# Changes to a minibinder against a Gonium pectorale 14-3-3 domain-containing protein

The target was a 14-3-3 domain-containing protein from Gonium pectorale.

Target sequence: MKADCYRYLAEYKVDVAKQAAVNQALAAYTSAQEMANHLPTTNPVRLGLSLNFSVFWYSIMDEPLMACAVARSAYDQALGDLDTLNNDNYKDTAIIMMTLRNNLEQWISEMKGDDDANS

Starting minibinder sequence: NEAEELEEEYYELVDIAEELLKELPESEEVRFAELDVKIAIFLFKGAFKEGNTEDAKRALSKLRIYIQYLEAMLSGDEERVEEFSAEIRRFQ

Predicted structure:
Amino acid sequence: MKADCYRYLAEYKVDVAKQAAVNQALAAYTSAQEMANHLPTTNPVRLGLSLNFSVFWYSIMDEPLMACAVARSAYDQALGDLDTLNNDNYKDTAIIMMTLRNNLEQWISEMKGDDDANS
Amino acid sequence: NEAEELEEEYYELVDIAEELLKELPESEEVRFAELDVKIAIFLFKGAFKEGNTEDAKRALSKLRIYIQYLEAMLSGDEERVEEFSAEIRRFQ
């Protein structure tokens, strides 16, 4: 009985510490994204940040809808600017955009597959 | 010459893809195919500007497969849709 109480309290404190670290990571990603918004939408650094932020939402936050929203927004903005792109980094831009697209398709499929398995 | 042939094929394939996309009802699958087409166009333009005919040919090869996928979707041929969908995943 006493041991169960102490274990429960320790689990609560670990959860609070994890939440604080997660909140700090979220703030850092948000700040980095605001800084990256000064770069062109097709810039590989900007796209790569959006990719990492979307993976953070999916893998750490366990928020697949937010992960998809971040990935889709970055992808759609870059698509709208591809015609104006004149840079030597087109392969890097394309690789990151394909990764965003593949992650988005996989994440949507996993959400739908879970629903189908329950039906 | 080879560059002229590639560019002529490119314009033909782009016109076909755009027409197919206009005819198809919106869906996530069509949206992803539209995105794939736009990336193939982007890759072709970059490769062609660099004179990289190998990469330009690869972009056109992908565009041909995307067109066949869109044609299968428009015709309602579910077996061919699945076949080309699997092929698209292998190239990505």

All structures and binding outcomes described here were predicted by computation, and none was measured in an experiment.

## A56I

The first candidate, A56I, was expected to be a weaker binder than the starting design. Position 56, in binder helix 3, made no consistent contact with the target as either alanine or isoleucine. The contacts therefore did not explain the loss, and alanine was kept.

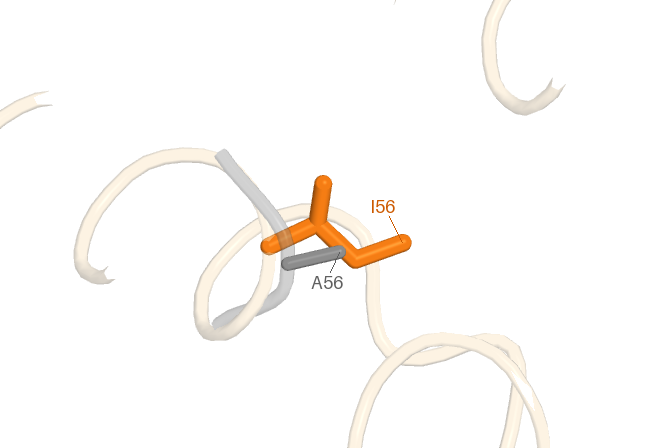
Close-up of A56I, with the old side chain in gray and the new one in orange; target residues, blue in close-ups, are too distant to be drawn here. The close-ups each come from a single predicted structure, whose polar contacts are dashed; some don't hold up in repeat predictions, and the text doesn't count them.

## Q92G

Q92G reduced predicted binding relative to the starting design and was discarded. In the loop at the binder's C terminus, glutamine had rested against target M98 and N102, whereas glycine only grazed N102. Removing the side chain probably gave up useful packing at this end of the binder.

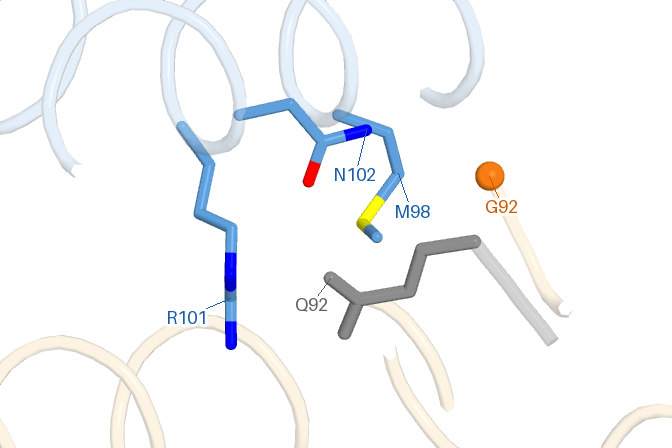
Q92G beside target M98, R101 and N102.

## E28Q+D36M+G46Y+R89N

With E28Q+D36M+G46Y+R89N, the modelled interface deteriorated sharply, and the starting design was retained. In binder helix 2, E28 and D36 had formed salt bridges with target R72 and R101, respectively, and G46 had lightly touched target Y90. Binder R89, in helix 4, had no regular partner. The candidate could not be placed reliably on the target. Lost charge pairing and crowding at position 46 were both plausible causes, but neither was isolated.

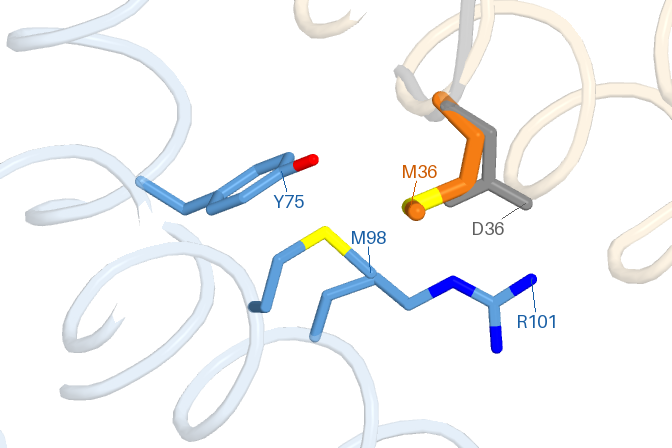
D36M with target Y75, M98 and R101, the candidate overlaid on the earlier design's pose.

## L35K+K45R+R58E+K62R

L35K+K45R+R58E+K62R was expected to enhance affinity, and all four changes were carried forward in what became the best design so far. In binder helix 2, K35 kept the leucine's packing against target Y75 and L79 and added a salt bridge to target D76, although it also lay near the positively charged target R72. Lysine can suit such a site because its hydrocarbon stem covers nonpolar surface while its tip reaches an acid.

Binder R45 lost the salt bridge that K45 had made with target D83. In helix 3, position 58 stayed out of steady contact, and R62 just reached target M98. Elsewhere, binder I39 gained packing with target A94, while binder A47 settled against target Y90 and binder D55 hydrogen-bonded to it. Binder R31 lost both its bridge to target D76 and its closeness to R72, and binder F42 lost contact with target A94. No single change could be given the credit.

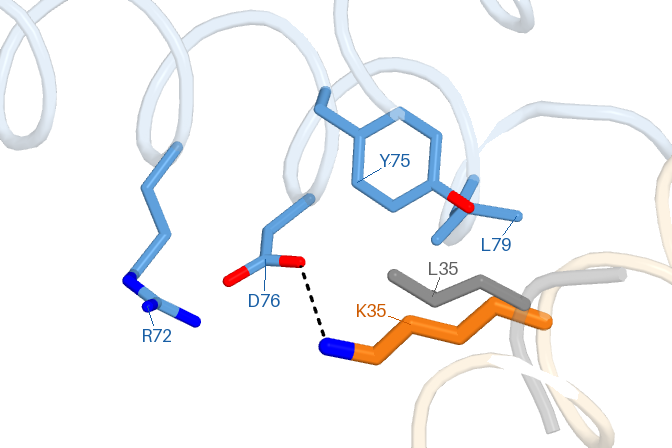
L35K among target R72, Y75, D76 and L79.

## A47G

Predicted binding improved with A47G, and this candidate became the best design so far. The alanine in binder helix 2 had pressed against target Y90, which glycine only brushed. Binder E28 also gained a salt bridge to target K112, while binder E50 came near the like charge of target D88. Glycine usually costs helix stability, so one possible reading was that extra room for the tyrosine ring outweighed that cost.

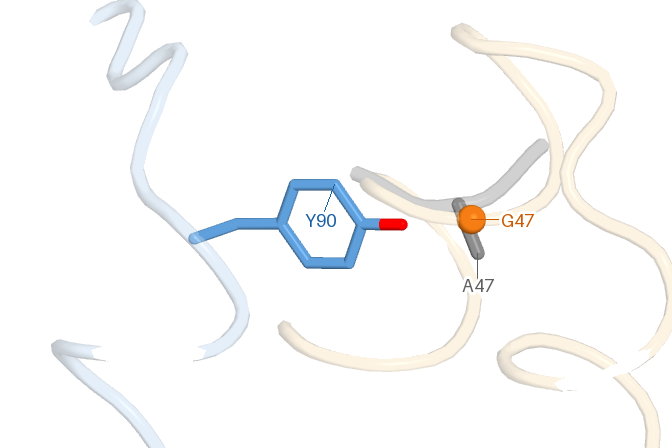
A47G next to target Y90.

## F42L

The F42L candidate was expected to be a much weaker binder than the best design so far. From helix 2, binder F42 had contacted target L82, N87, Y90 and T93, but leucine reached only L82. Hydrophobic character alone seemed insufficient here, probably because a broad aromatic ring was needed to span the patch.

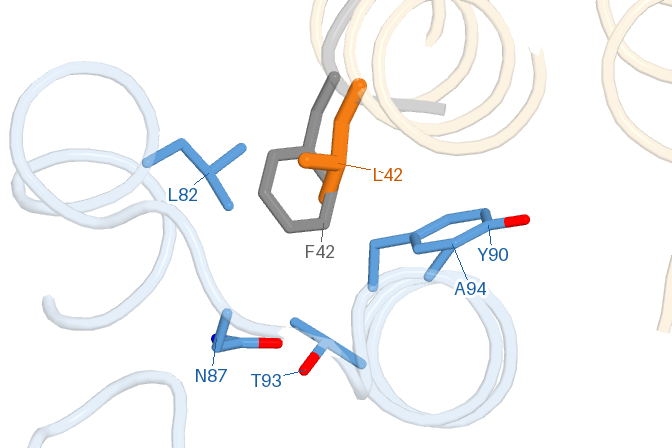
F42L with target L82, N87, Y90, T93 and A94.

## D55Q

D55Q greatly reduced predicted binding and was not kept. Binder D55, in helix 3, had lain against target Y90 and K91, hydrogen-bonding to the tyrosine and forming a salt bridge with the lysine. With glutamine, no dependable binding arrangement emerged. The neutral amide could not supply a salt bridge, and its extra length may also have spoiled the hydrogen bond.

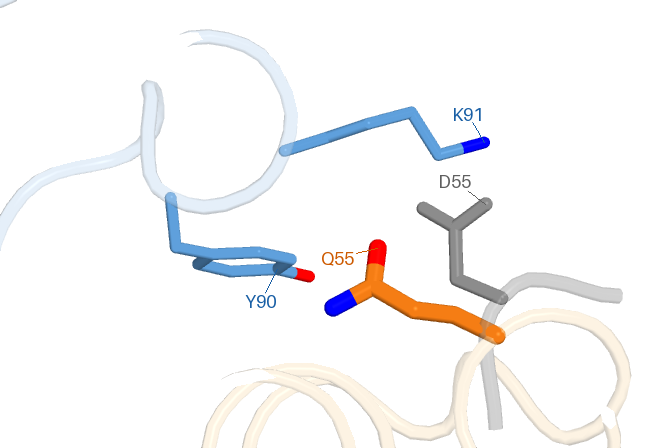
D55Q alongside target Y90 and K91.

## I39W+L43D+G46Y+Y66F

A large loss of affinity was expected from I39W+L43D+G46Y+Y66F, which was set aside. In helix 2, binder I39 had sat among target Y75, A94, M97 and M98, with binder L43 against target Y90 and G46 just reaching it. Binder Y66, in helix 3, had skimmed target M98. The candidate's placement was too uncertain to define new contacts. Bulky rings at positions 39 and 46, or an acid replacing a nonpolar contact at 43, could each have disrupted the fit.

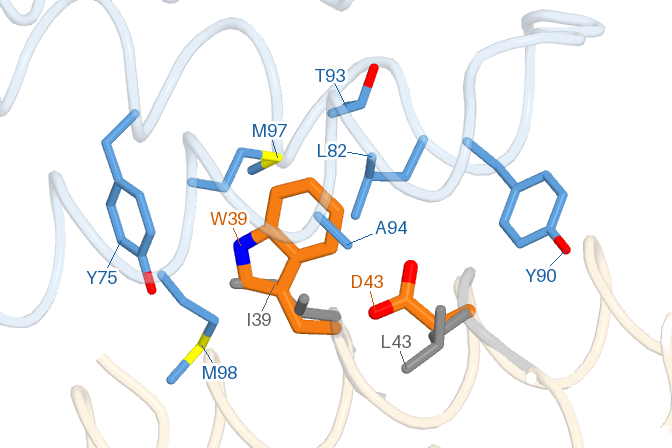
I39W and L43D overlaid on the earlier design's pose, with target Y75, L82, Y90, T93, A94, M97 and M98.

## E50Q

Predicted binding was essentially unchanged by E50Q, so the best design so far stood. At this site in binder helix 2, glutamine preserved the contact with target Y90 and removed the negative charge near target D88. The bridge from binder E28 to target K112 was lost. Either the repulsion had cost little or its relief was offset elsewhere.

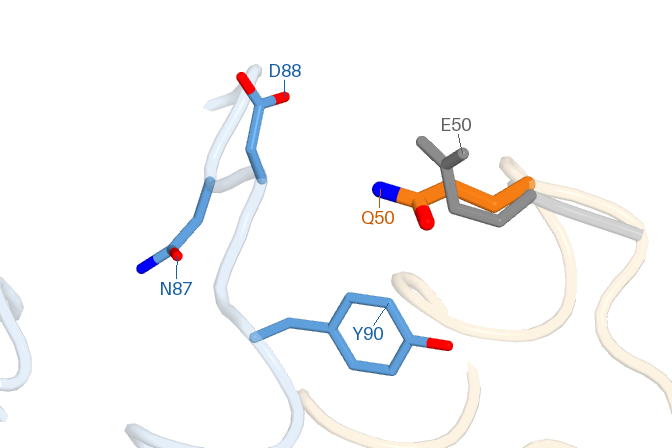
E50Q near target N87, D88 and Y90.

## F42Y

F42Y was expected to leave affinity about the same and was not adopted. Tyrosine retained the packing with target L82, Y90 and T93, though not N87, and binder E28 switched its salt bridge from target K112 to R72. Taken with the leucine result, this suggested that the aromatic ring mattered and that the hydroxyl offered no net benefit.

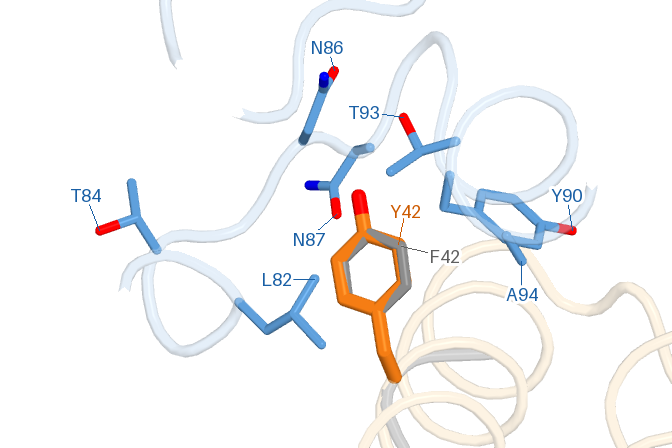
F42Y surrounded by target L82, T84, N86, N87, Y90, T93 and A94.

## F42I+R45E+E50D+D55F

The modelled interface deteriorated severely with F42I+R45E+E50D+D55F, and the changes were dropped. They removed the ring that had spanned target L82 to T93 and the acid that had paired with target K91. They also put a negative charge at binder position 45, previously in faint contact with target D83, and shortened the side chain beside target D88 and Y90. No trustworthy complex was obtained, but the earlier single changes made positions 42 and 55 likely contributors.

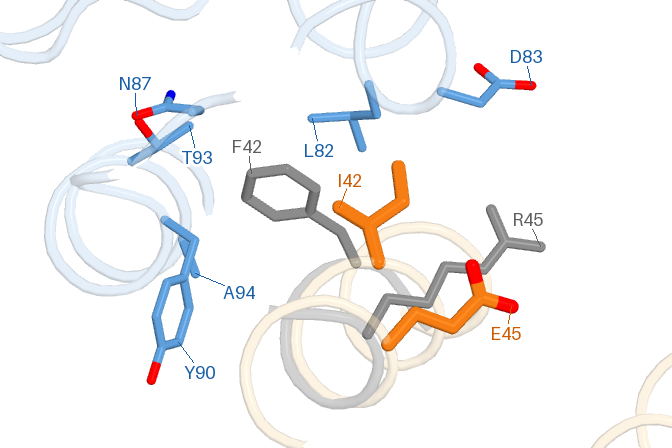
F42I and R45E superposed on the earlier design's pose, with target L82, D83, N87, Y90, T93 and A94.

## Y10A+I39L+G47A+I88V

Y10A+I39L+G47A+I88V was expected to be a far weaker binder than the best design so far. Binder L39 still met target A94, M97 and M98 but lost Y75. The restored A47 again pressed on target Y90, while binder D55 lost its packing there. In helix 4, binder V88 grazed only target R101, where isoleucine had also grazed M98 and N102. Position 10, in helix 1, had no consistent target contact in either form.

New packing by binder L43 and Q92 evidently did not compensate. Reversing A47G probably contributed to the loss, although the other changes may have added to it.

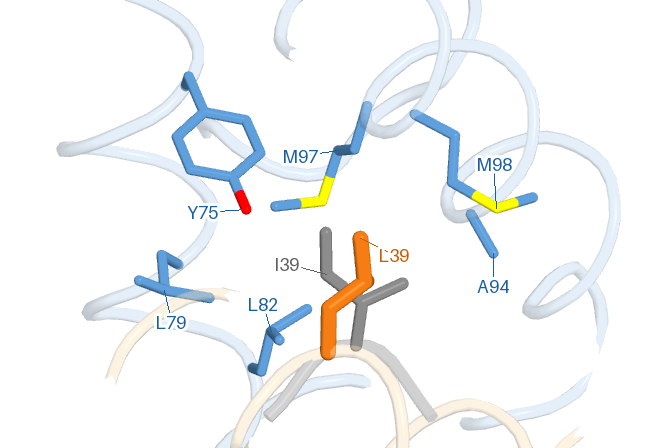
I39L among target Y75, L79, L82, A94, M97 and M98.

## L74K

L74K made no appreciable difference to predicted binding and was not carried forward. Neither side chain at this position in binder helix 3 engaged the target steadily. Binder R45 gained a salt bridge to target D83 while binder E28 lost its bridge to target K112, an exchange with no apparent net effect.

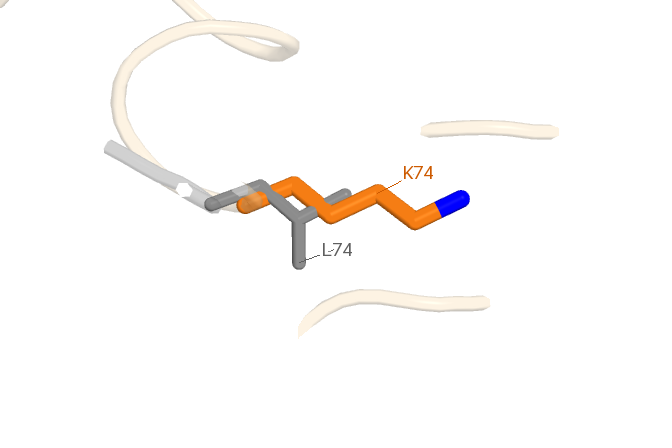
L74K, with no target residue near enough to be drawn.

## V81A

With V81A, predicted binding stayed level with that of the best design so far, and valine was retained. Position 81, in binder helix 4, lacked a regular target partner before and after. A salt bridge appeared between binder R89 and target E105 but brought no evident advantage.

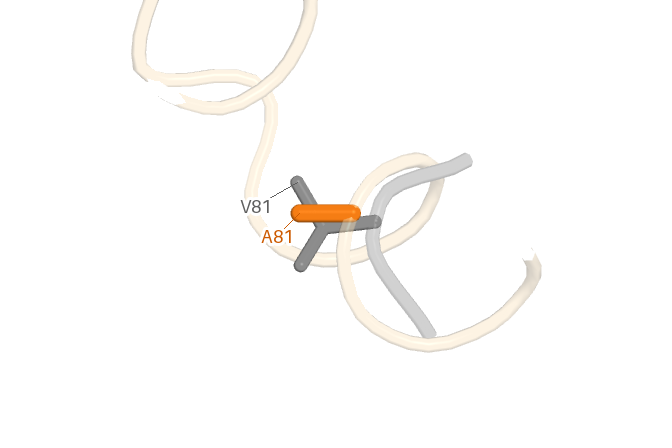
V81A, with no target residue within drawing range.

## D55E

D55E was expected to reduce affinity substantially and was rejected. Glutamate kept the packing against target Y90 and K91 and the salt bridge to K91, but lost the hydrogen bond to Y90. Elsewhere, binder E28 traded target K112 for R72, and binder R89 paired with target E105. Because glutamine had also fared poorly, the results suggested that aspartate's short reach mattered and that negative charge alone was not enough.

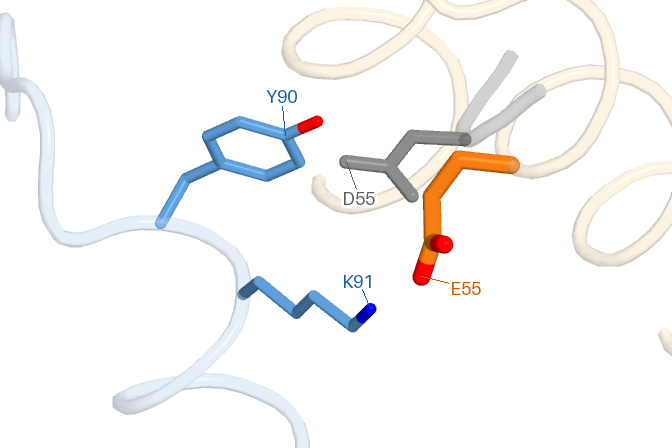
D55E beside target Y90 and K91.

## G46F

Predicted binding fell steeply with G46F, so glycine remained. The new ring in binder helix 2 lay against target L85 and Y90, where glycine had scarcely reached Y90. Binder F42 also gained contact with target L85, but binder E50 lost its packing with target Y90 and binder E28 its bridge to target K112. The added bulk may have disturbed the fit around the tyrosine, although the contacts alone did not account for so large a loss.

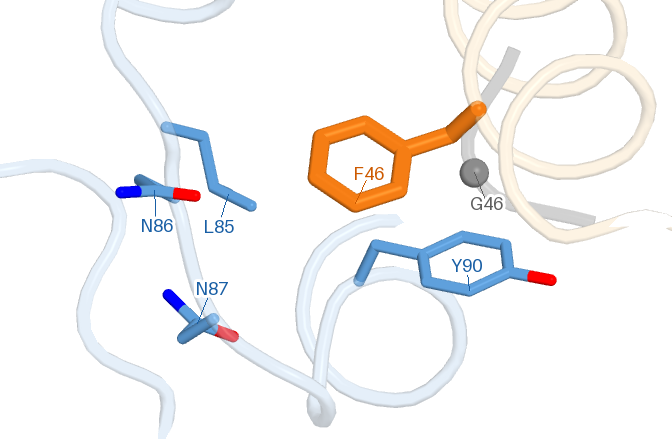
G46F with target L85, N86, N87 and Y90.

## I39K+F42M+Y66F+I88W

For I39K+F42M+Y66F+I88W, the modelled interface deteriorated drastically, and none of the changes was kept. I39K introduced a charge where isoleucine had met the largely nonpolar target Y75, A94, M97 and M98, and F42M removed the ring beside target Y90. Binder Y66 and I88 had made only glancing contacts around target M98. The candidate had no well-defined position on the target, so damage to the central packing was a plausible but unconfirmed cause.

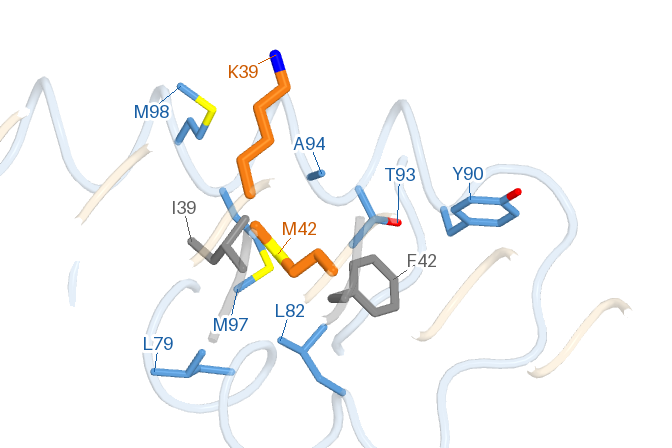
F42M and I39K with target L79, L82, Y90, T93, A94, M97 and M98.

## F42S

F42S was expected to give a much weaker binder than the best design so far. Like leucine, serine kept contact with target L82 but lost N87, Y90 and T93. A small polar side chain presumably could not cover this surface, consistent with the near equivalence of phenylalanine and tyrosine.

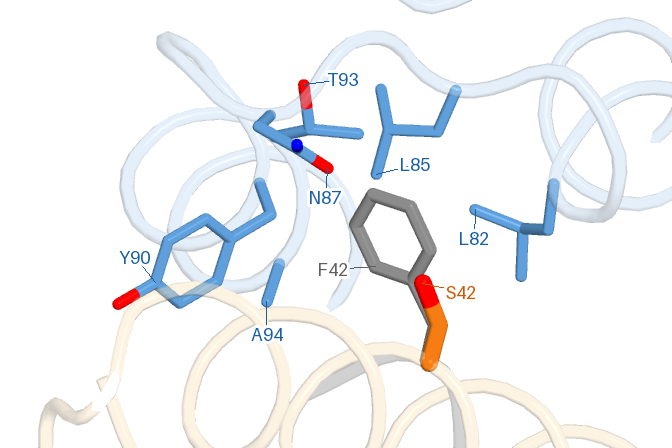
F42S near target L82, L85, N87, Y90, T93 and A94.

## F32L+K35W+R45H+E50L

F32L+K35W+R45H+E50L, all in binder helix 2, strongly reduced predicted binding and was discarded. Binder L32 kept contact with target R101 and E105 but lost L104. W35 lay against target R72, Y75 and L104 and made a backbone hydrogen bond with Y75, giving up the lysine's packing with L79 and its salt bridge to D76. Binder H45 had no regular partner, and L50 still met target Y90.

Binder F42 and R62 gained packing, but I39 lost target A94 and binder R89 lost its backbone hydrogen bond with target N102. The altered contacts at positions 32 and 35 may have contributed, though their effects were not separated.

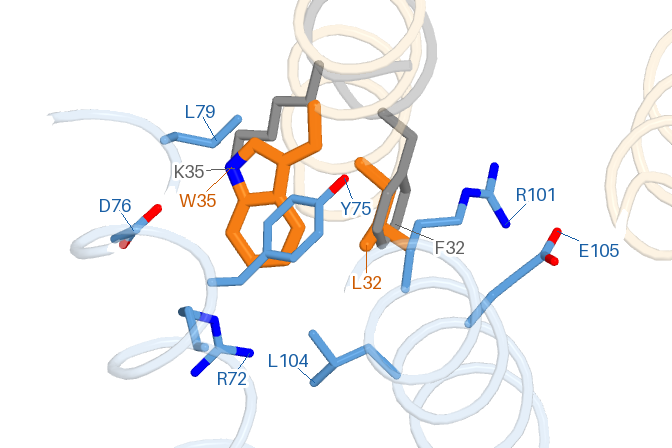
K35W and F32L with target R72, Y75, D76, L79, R101, L104 and E105.

## L35K+K45R+A47G+R58E+K62R

The best design overall combined L35K+K45R+R58E+K62R with A47G. It was expected to be a far stronger binder than the starting design, and its interface was modelled with confidence.

Final sequence: NEAEELEEEYYELVDIAEELLKELPESEEVRFAEKDVKIAIFLFRGGFKEGNTEDAKEALSRLRIYIQYLEAMLSGDEERVEEFSAEIRRFQ

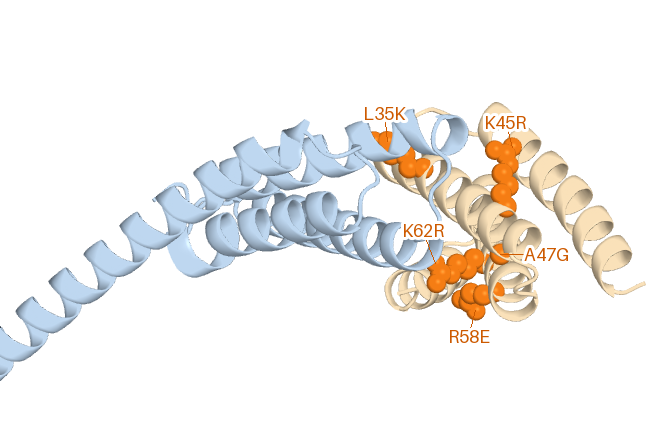
The whole final complex, with the target in pale blue, the binder in pale orange and the side chains that differ from the start as orange spheres.

The predictions favored an interface carried by binder helix 2, with support from helix 3. The clearest preferences lay around target Y90: an aromatic ring, phenylalanine or tyrosine, at binder position 42, glycines at 46 and 47, and aspartate at 55 to engage both target Y90 and K91. Binder L43 and E50 also rested against that tyrosine, and glutamine served about equally well at 50.

Other preferences were less certain because they came from combined changes. The favored binder had I39 against target Y75, A94, M97 and M98, and F32 against target R101, L104 and E105. Its D36 paired with target R101, and its K35 combined nonpolar packing with a salt bridge to target D76.

The predictions argued against nonaromatic residues at position 42, bulk at 46, longer side chains at 55 and removal of the glutamine side chain at 92, and more tentatively against charges at 39 and 43. Peripheral salt bridges came and went with little effect on predicted binding, which appeared to depend more on a close, uncrowded fit around target Y90.